# Side-chain replacements in a nanobody against YgiN

The surface this nanobody covers on YgiN, a quinol monooxygenase from Actinomycetes, consists of a helical stretch and a neighbouring strand, with hydrophobic side chains lying among polar ones. All structures and outcomes here are computed predictions rather than measurements, and real binding may differ.

Target sequence: MTDGPSSEVLRVVATIPITAEGVAAAGAALAALAAASERDEEGCVGYEVFESTSAPGTFVTIEAWRSVDDMNAHMSTPHVAEAFGVLGPLLAGELGLHTLKPLA

Starting nanobody: EVQLVESGGGVVQPGRSLRLSCAASGFTLSDDIMHWVRQAPGKGLEWIGNIRSGGTIDYNPSLKSLVTISRDDSTNTLYLQMNSLRAEDTAIYYCARIHVGDLGLFPSTVEVSWGKGTLVTVSS

Numbering runs sequentially along each chain, without an antibody scheme. Residues marked "target" belong to YgiN, and all others to the nanobody.

At the start, Ile33 and His35 in CDR1 lie against target Met75 and Ala81 respectively, while Asn50 and Arg52 in CDR2 hydrogen-bond to target Ser76. CDR3 spans the helical surface and the strand, and framework residues Leu45, Trp47 and Trp114 cover parts of the stretch from target Pro78 to Val86.

## Round 1: Ile33His/Gly104Glu/Val112Phe

Predicted binding is stronger with Ile33His/Gly104Glu/Val112Phe, which becomes the working design. His33 keeps isoleucine's contact with target Met75, reaches target Ser76 and hydrogen-bonds to the backbone of target Asn72. Glu104 meets target Val68, where glycine has no steady partner, and Phe112 sits against target Phe84 as valine does. A ring that both packs and hydrogen-bonds plausibly suits position 33, but the three effects cannot be separated.

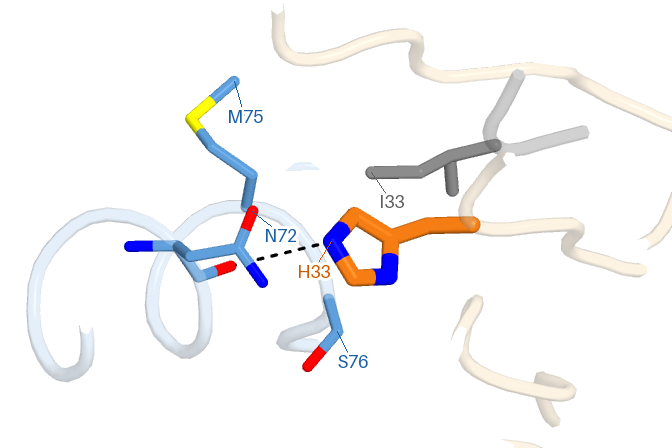
Ile33His beside target Asn72, Met75 and Ser76, with the old side chain gray, the new one orange and target residues blue. Throughout, dashed lines are the polar contacts of just the one model drawn; the text follows the consensus of the predictions, so the two can differ.

## Round 2: His33Leu

His33Leu weakens predicted binding, so histidine stays. Leucine still touches target Ser76 but loses target Met75 and the hydrogen bond to target Asn72, and several CDR3 contacts with the helical surface also go. Hydrophobic bulk alone appears insufficient at this partly polar spot.

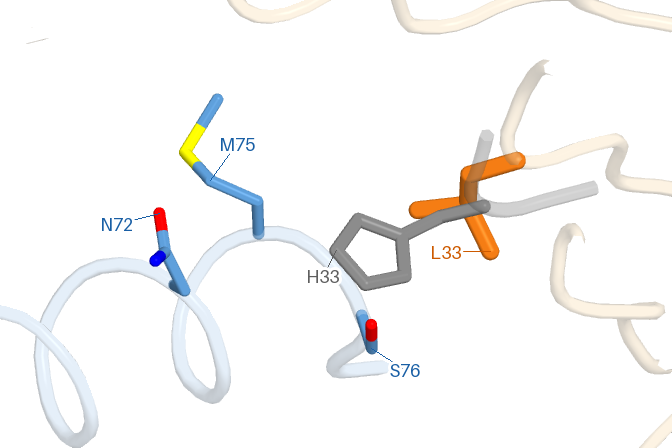
His33Leu with target Asn72, Met75 and Ser76.

## Round 3: Arg52Leu

With Arg52Leu, predicted binding is weaker and the replacement is dropped. Both side chains rest against target Ser76, but only arginine can hydrogen-bond to it. His33 and Ile98 also lose touch with target Met75, so the cost may extend beyond that bond.

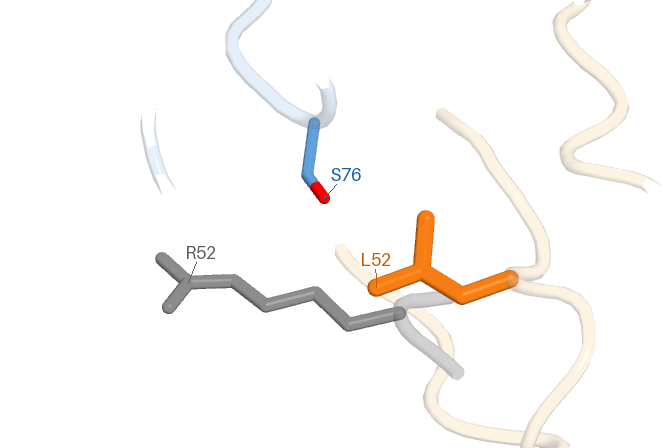
Arg52Leu next to target Ser76.

## Round 4: Asn50Asp/Ser108Leu

Asn50Asp/Ser108Leu makes predicted binding far weaker and is set aside. In the working design, Asn50 hydrogen-bonds to the backbone of target Ser76, and Ser108 in CDR3 grazes target Leu97 and Thr99. The variant cannot be placed reliably, leaving no new contacts to read. Aspartate lacks asparagine's hydrogen-bond donor and leucine may crowd the strand, so either could be responsible.

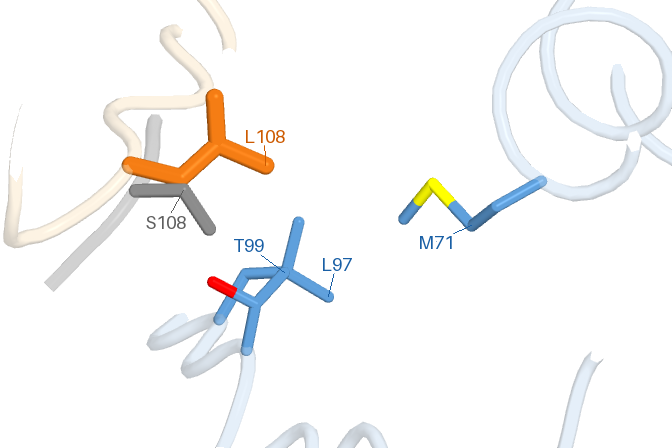
Ser108Leu near target Met71, Leu97 and Thr99.

## Round 5: Val100Leu/Ser108Ala

Val100Leu/Ser108Ala strengthens predicted binding, and both CDR3 replacements join the working design. Where valine reaches only target Met75, the longer Leu100 also covers target Met71 and Asn72. Ala108 turns a glancing contact into a backbone-to-backbone hydrogen bond with target Leu97. Elsewhere, His35 gains a bond to the backbone of target Met75, and Phe106 meets target His98. Fuller packing and closer strand pairing may both contribute.

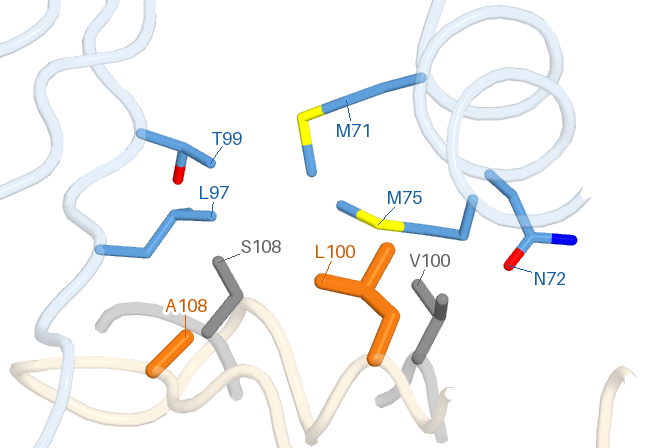
Val100Leu/Ser108Ala among target Met71, Asn72, Met75, Leu97 and Thr99.

## Round 6: Thr109Lys

Predicted binding is essentially unchanged by Thr109Lys, and the working design keeps threonine. That residue has no steady partner, whereas lysine forms a salt bridge with target Glu94. Leu100 loses target Asn72 and Leu103 loses target Thr99, which may offset the gain; surface salt bridges also often add little because water competes for the charges.

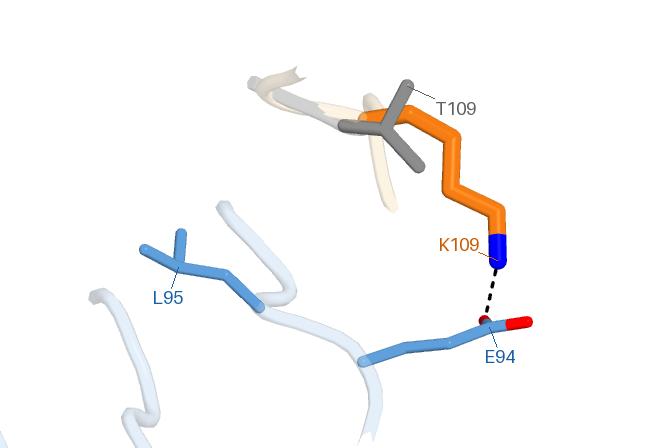
Thr109Lys beside target Glu94 and Leu95.

## Round 7: Leu100Arg/Thr109His

Leu100Arg/Thr109His gives weaker predicted binding and is not kept. Arg100 covers the same target residues as leucine and adds a hydrogen bond to target Asn72, while His109 only brushes target Leu95, Gly96 and Leu97. His33 loses target Met75, and Pro107 loses target His98. A charge beside the target's methionines may be costly, though neither replacement is tested alone.

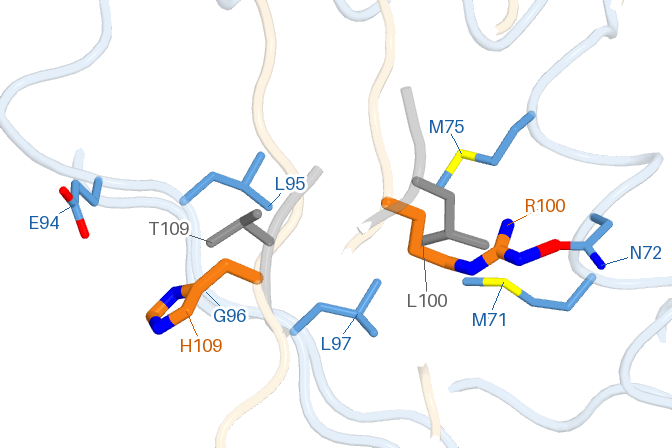
Leu100Arg/Thr109His with target Met71, Asn72, Met75 and Glu94 through Leu97.

## Round 8: Ala108Met

Predicted binding is far weaker after Ala108Met, so alanine remains. Methionine reaches target Met71 and Thr99, but the backbone hydrogen bond with target Leu97 disappears, as does the contact between Phe106 and target His98. The long side chain seems to disturb how CDR3 lies along the strand.

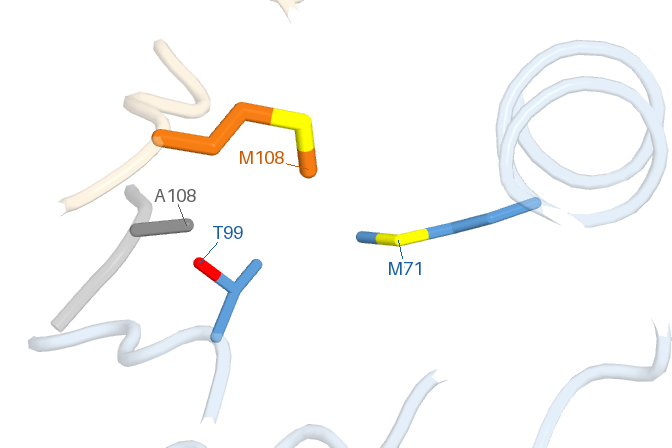
Ala108Met near target Met71 and Thr99, with the old binder laid onto the new pose.

## Round 9: Leu100Ser

Leu100Ser is dropped because predicted binding is weaker. Serine hydrogen-bonds to target Asn72 but gives up leucine's packing across target Met71, Asn72 and Met75. As with arginine, a polar bond here apparently cannot substitute for a nonpolar side chain over the methionines.

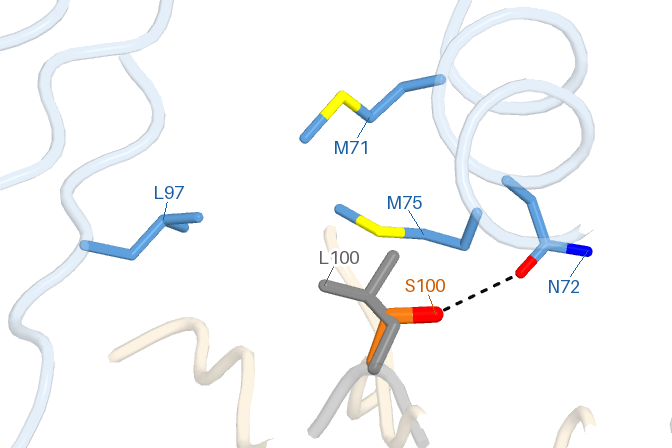
Leu100Ser with target Met71, Asn72, Met75 and Leu97.

## Round 10: Gly54Asp/Thr109Lys

Together, Gly54Asp/Thr109Lys yield stronger predicted binding and are carried forward. Lys109 again pairs with target Glu94, while position 54 in CDR2 has no steady target contact before or after. His33 gains a hydrogen bond to target Ser76 as Arg52 loses its own. Since Thr109Lys alone is neutral on the same background, Asp54 appears to matter, by itself or in combination, although no direct contact explains why.

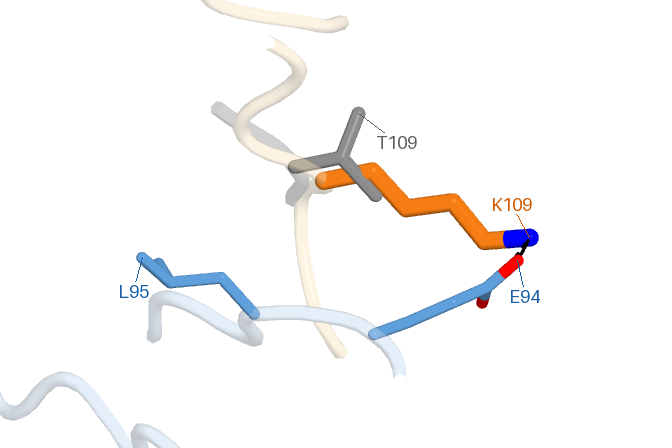
Thr109Lys with target Glu94 and Leu95.

## Round 11: His33Leu/Leu103Ile

His33Leu/Leu103Ile weakens predicted binding, leaving the working design as it is. Leu33 lies against target Met75 and Ser76 but cannot make histidine's hydrogen bonds to target Asn72 and Ser76. In CDR3, Leu103 rests on target Met71 and Thr99, whereas isoleucine, branched nearer the backbone, only skims the latter. The result agrees with round 2, so the share due to Ile103 is uncertain.

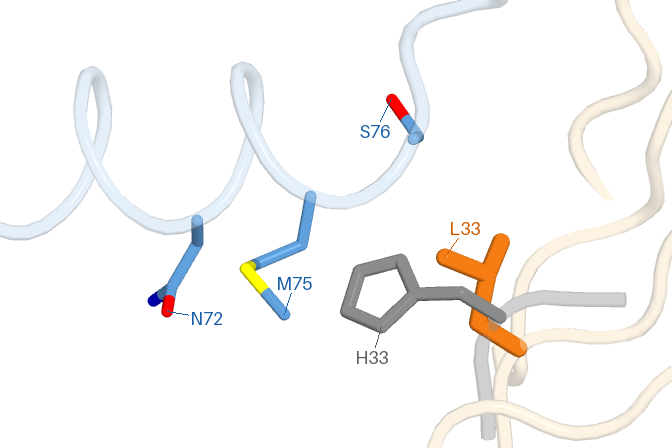
His33Leu beside target Asn72, Met75 and Ser76.

## Round 12: His33Arg/His35Leu/Ile98Val

Far weaker predicted binding follows His33Arg/His35Leu/Ile98Val, and none is retained. Arg33 bonds to the backbone of target Met75 instead of to target Asn72 and Ser76. Leu35 loses histidine's bond to that backbone and makes only faint contacts. The shorter Val98 keeps target Phe84 but not target Met75, and Asn50 lets go of target Ser76. The combination probably disrupts the polar network along the helical surface.

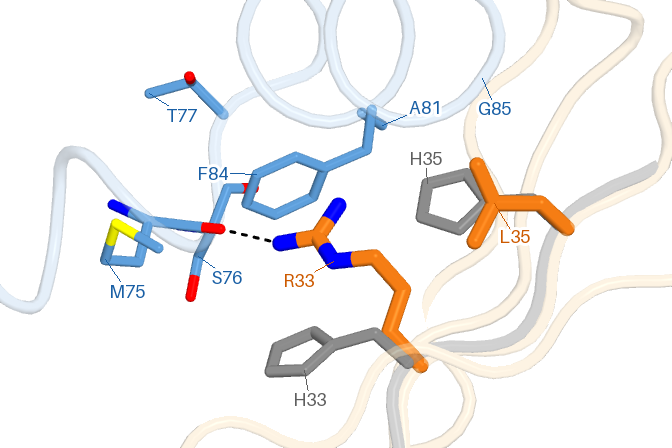
His33Arg/His35Leu near target Met75, Ser76, Ala81 and Phe84, with the old binder laid onto the new pose.

## Round 13: Thr56Ser

Thr56Ser makes predicted binding stronger and enters the working design. Neither side chain at this CDR2 position touches the target consistently, and the only contact change is that Asn50 stops packing against target Ser76. The contacts do not explain the gain.

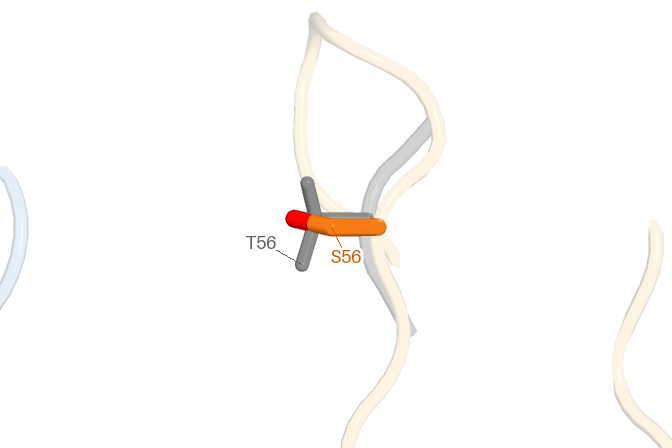
Thr56Ser, with no target residue close enough to draw.

## Round 14: Arg52Leu/Val110Met

With Arg52Leu/Val110Met, predicted binding is far weaker, and both are discarded. Val110 sits against target Phe84, Leu95 and Leu97 and pairs its backbone with target Leu95. Methionine touches target Met75 and Leu97 and lacks that pairing. Leu52 meets target Ser76 more fully than arginine now does, but His33 loses its hydrogen bonds. Valine's compact, strand-favoring shape may matter, although Arg52Leu is also unfavorable alone in round 3.

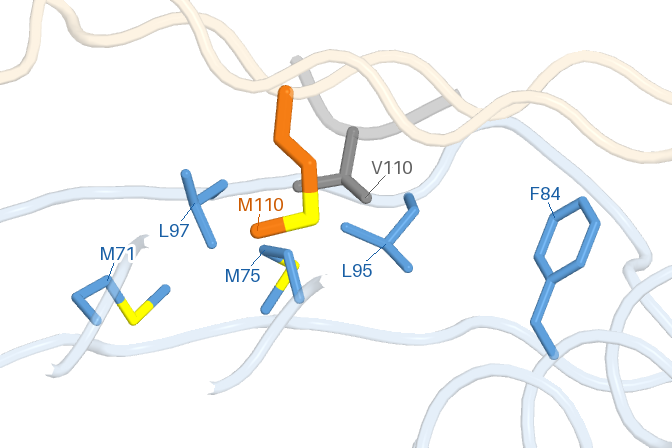
Val110Met among target Met71, Met75, Phe84, Leu95 and Leu97.

## Round 15: Arg52Lys/Ala108Ser

Arg52Lys/Ala108Ser leaves predicted binding far weaker and is not adopted. Ser108 preserves alanine's packing and backbone bond with target Leu97, and Lys52 settles against target Ser76, which arginine only grazes. His33 loses its bond to that serine, and Pro107 loses target Gly96. These indirect shifts may contribute, but they hardly explain so large a drop.

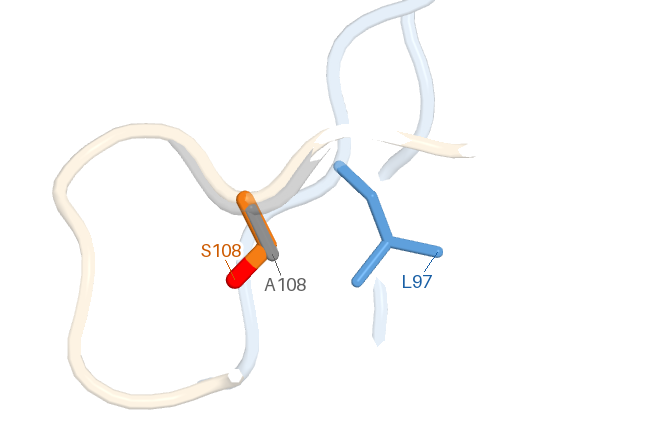
Ala108Ser next to target Leu97.

## Round 16: Phe112Met

Predicted binding weakens with Phe112Met, so phenylalanine stays. Both side chains contact target Phe84 and Leu91, and the contacts alone do not distinguish them. A rigid aromatic ring may fit this hydrophobic patch better than a flexible chain.

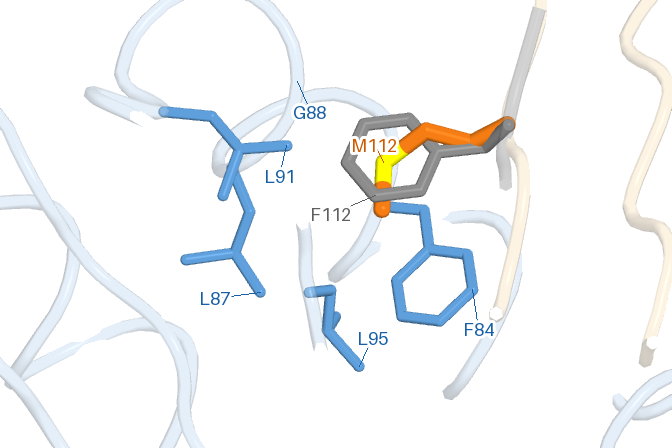
Phe112Met with target Phe84, Leu87, Gly88, Leu91 and Leu95.

## Round 17: Ala108Met

On the present working design, Ala108Met gives weaker predicted binding and is again dropped. This time the packing and backbone bond with target Leu97 survive, but Leu103 loses target Met71 and Pro107 loses target Gly96. The surviving bond may be why the penalty is smaller than in round 8, while the added bulk still seems to unsettle nearby residues.

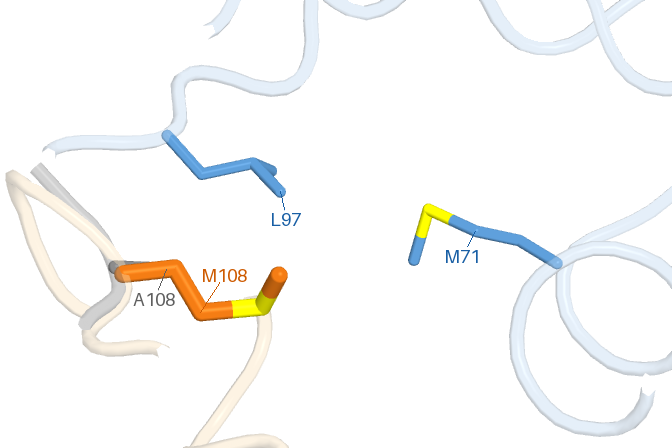
Ala108Met beside target Met71 and Leu97.

## Round 18: Arg52Lys/Leu103Tyr/Phe106Pro

Arg52Lys/Leu103Tyr/Phe106Pro produces far weaker predicted binding and is set aside. Tyr103 exchanges target Met71 for target Val68 and adds a backbone hydrogen bond to target Thr99. Pro106 loses phenylalanine's contact with target His98. As in round 15, Lys52 leans on target Ser76 while His33 loses its bond there. Lost aromatic packing and the disturbance around His33 are both plausible causes.

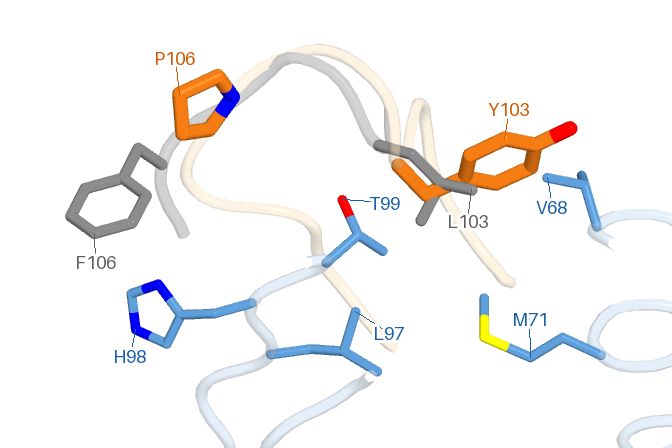
Leu103Tyr/Phe106Pro among target Val68, Met71, Leu97, His98 and Thr99.

## Round 19: Ala108Arg

Predicted binding is far weaker with Ala108Arg, and alanine is kept. Alanine lies against target Leu97 with the backbones paired, whereas the arginine variant has no dependable modelled position. A long, charged side chain probably fits poorly so near the strand, though no contacts are available to confirm it.

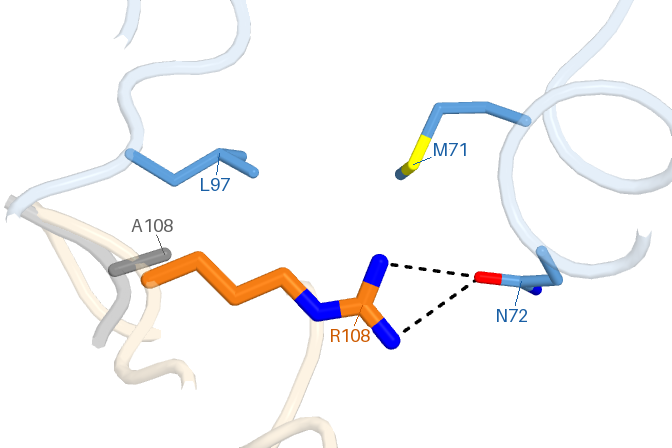
Ala108Arg near target Met71, Asn72 and Leu97.

## The replacements carried forward

The best design overall is the working design from round 13, carrying Ile33His/Gly54Asp/Thr56Ser/Val100Leu/Gly104Glu/Ser108Ala/Thr109Lys/Val112Phe. Its predicted binding is far stronger than that of the starting nanobody, and its interface is modelled with confidence.

Final nanobody: EVQLVESGGGVVQPGRSLRLSCAASGFTLSDDHMHWVRQAPGKGLEWIGNIRSDGSIDYNPSLKSLVTISRDDSTNTLYLQMNSLRAEDTAIYYCARIHLGDLELFPAKVEFSWGKGTLVTVSS

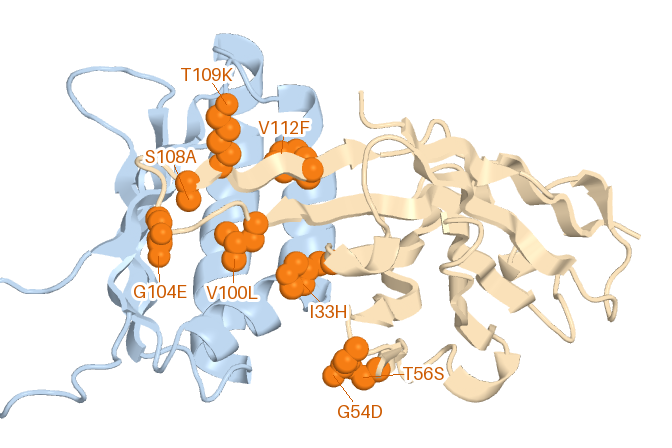
The whole final complex, with the target pale blue, the binder pale orange and side chains that differ from the start as orange spheres.

## What YgiN wants from a binder

Around target Asn72, Met75 and Ser76, the predictions favor side chains that can hydrogen-bond at close range: His33, His35 and Asn50. The evidence is clearest for His33, since the others change only in combination. Arg52 is worth keeping despite its faint final contact, as every variant with leucine or lysine there has weaker predicted binding.

Over the hydrophobic surface, they favor nonpolar cover: Leu100 and Leu103 at target Met71, Ile98 across target Met75 and Phe84, and aromatic Phe112 against target Phe84 and Leu91. Framework Leu45, Trp47 and Trp114 border this area but are never varied.

Along the strand, they favor compact residues that permit backbone pairing, Ala108 with target Leu97 and Val110 with target Leu95, while Phe106 and Pro107 cover target His98. Lys109 pairs with target Glu94 but accompanies a predicted gain only alongside Asp54. Both Asp54 and Ser56 are favored without steady target contacts.

The predictions argue most consistently against bulk at position 108, and also against leucine at 33 and polar or charged side chains at 100. An added hydrogen bond or salt bridge is not in itself a reason to expect stronger binding, especially when existing packing is lost with it.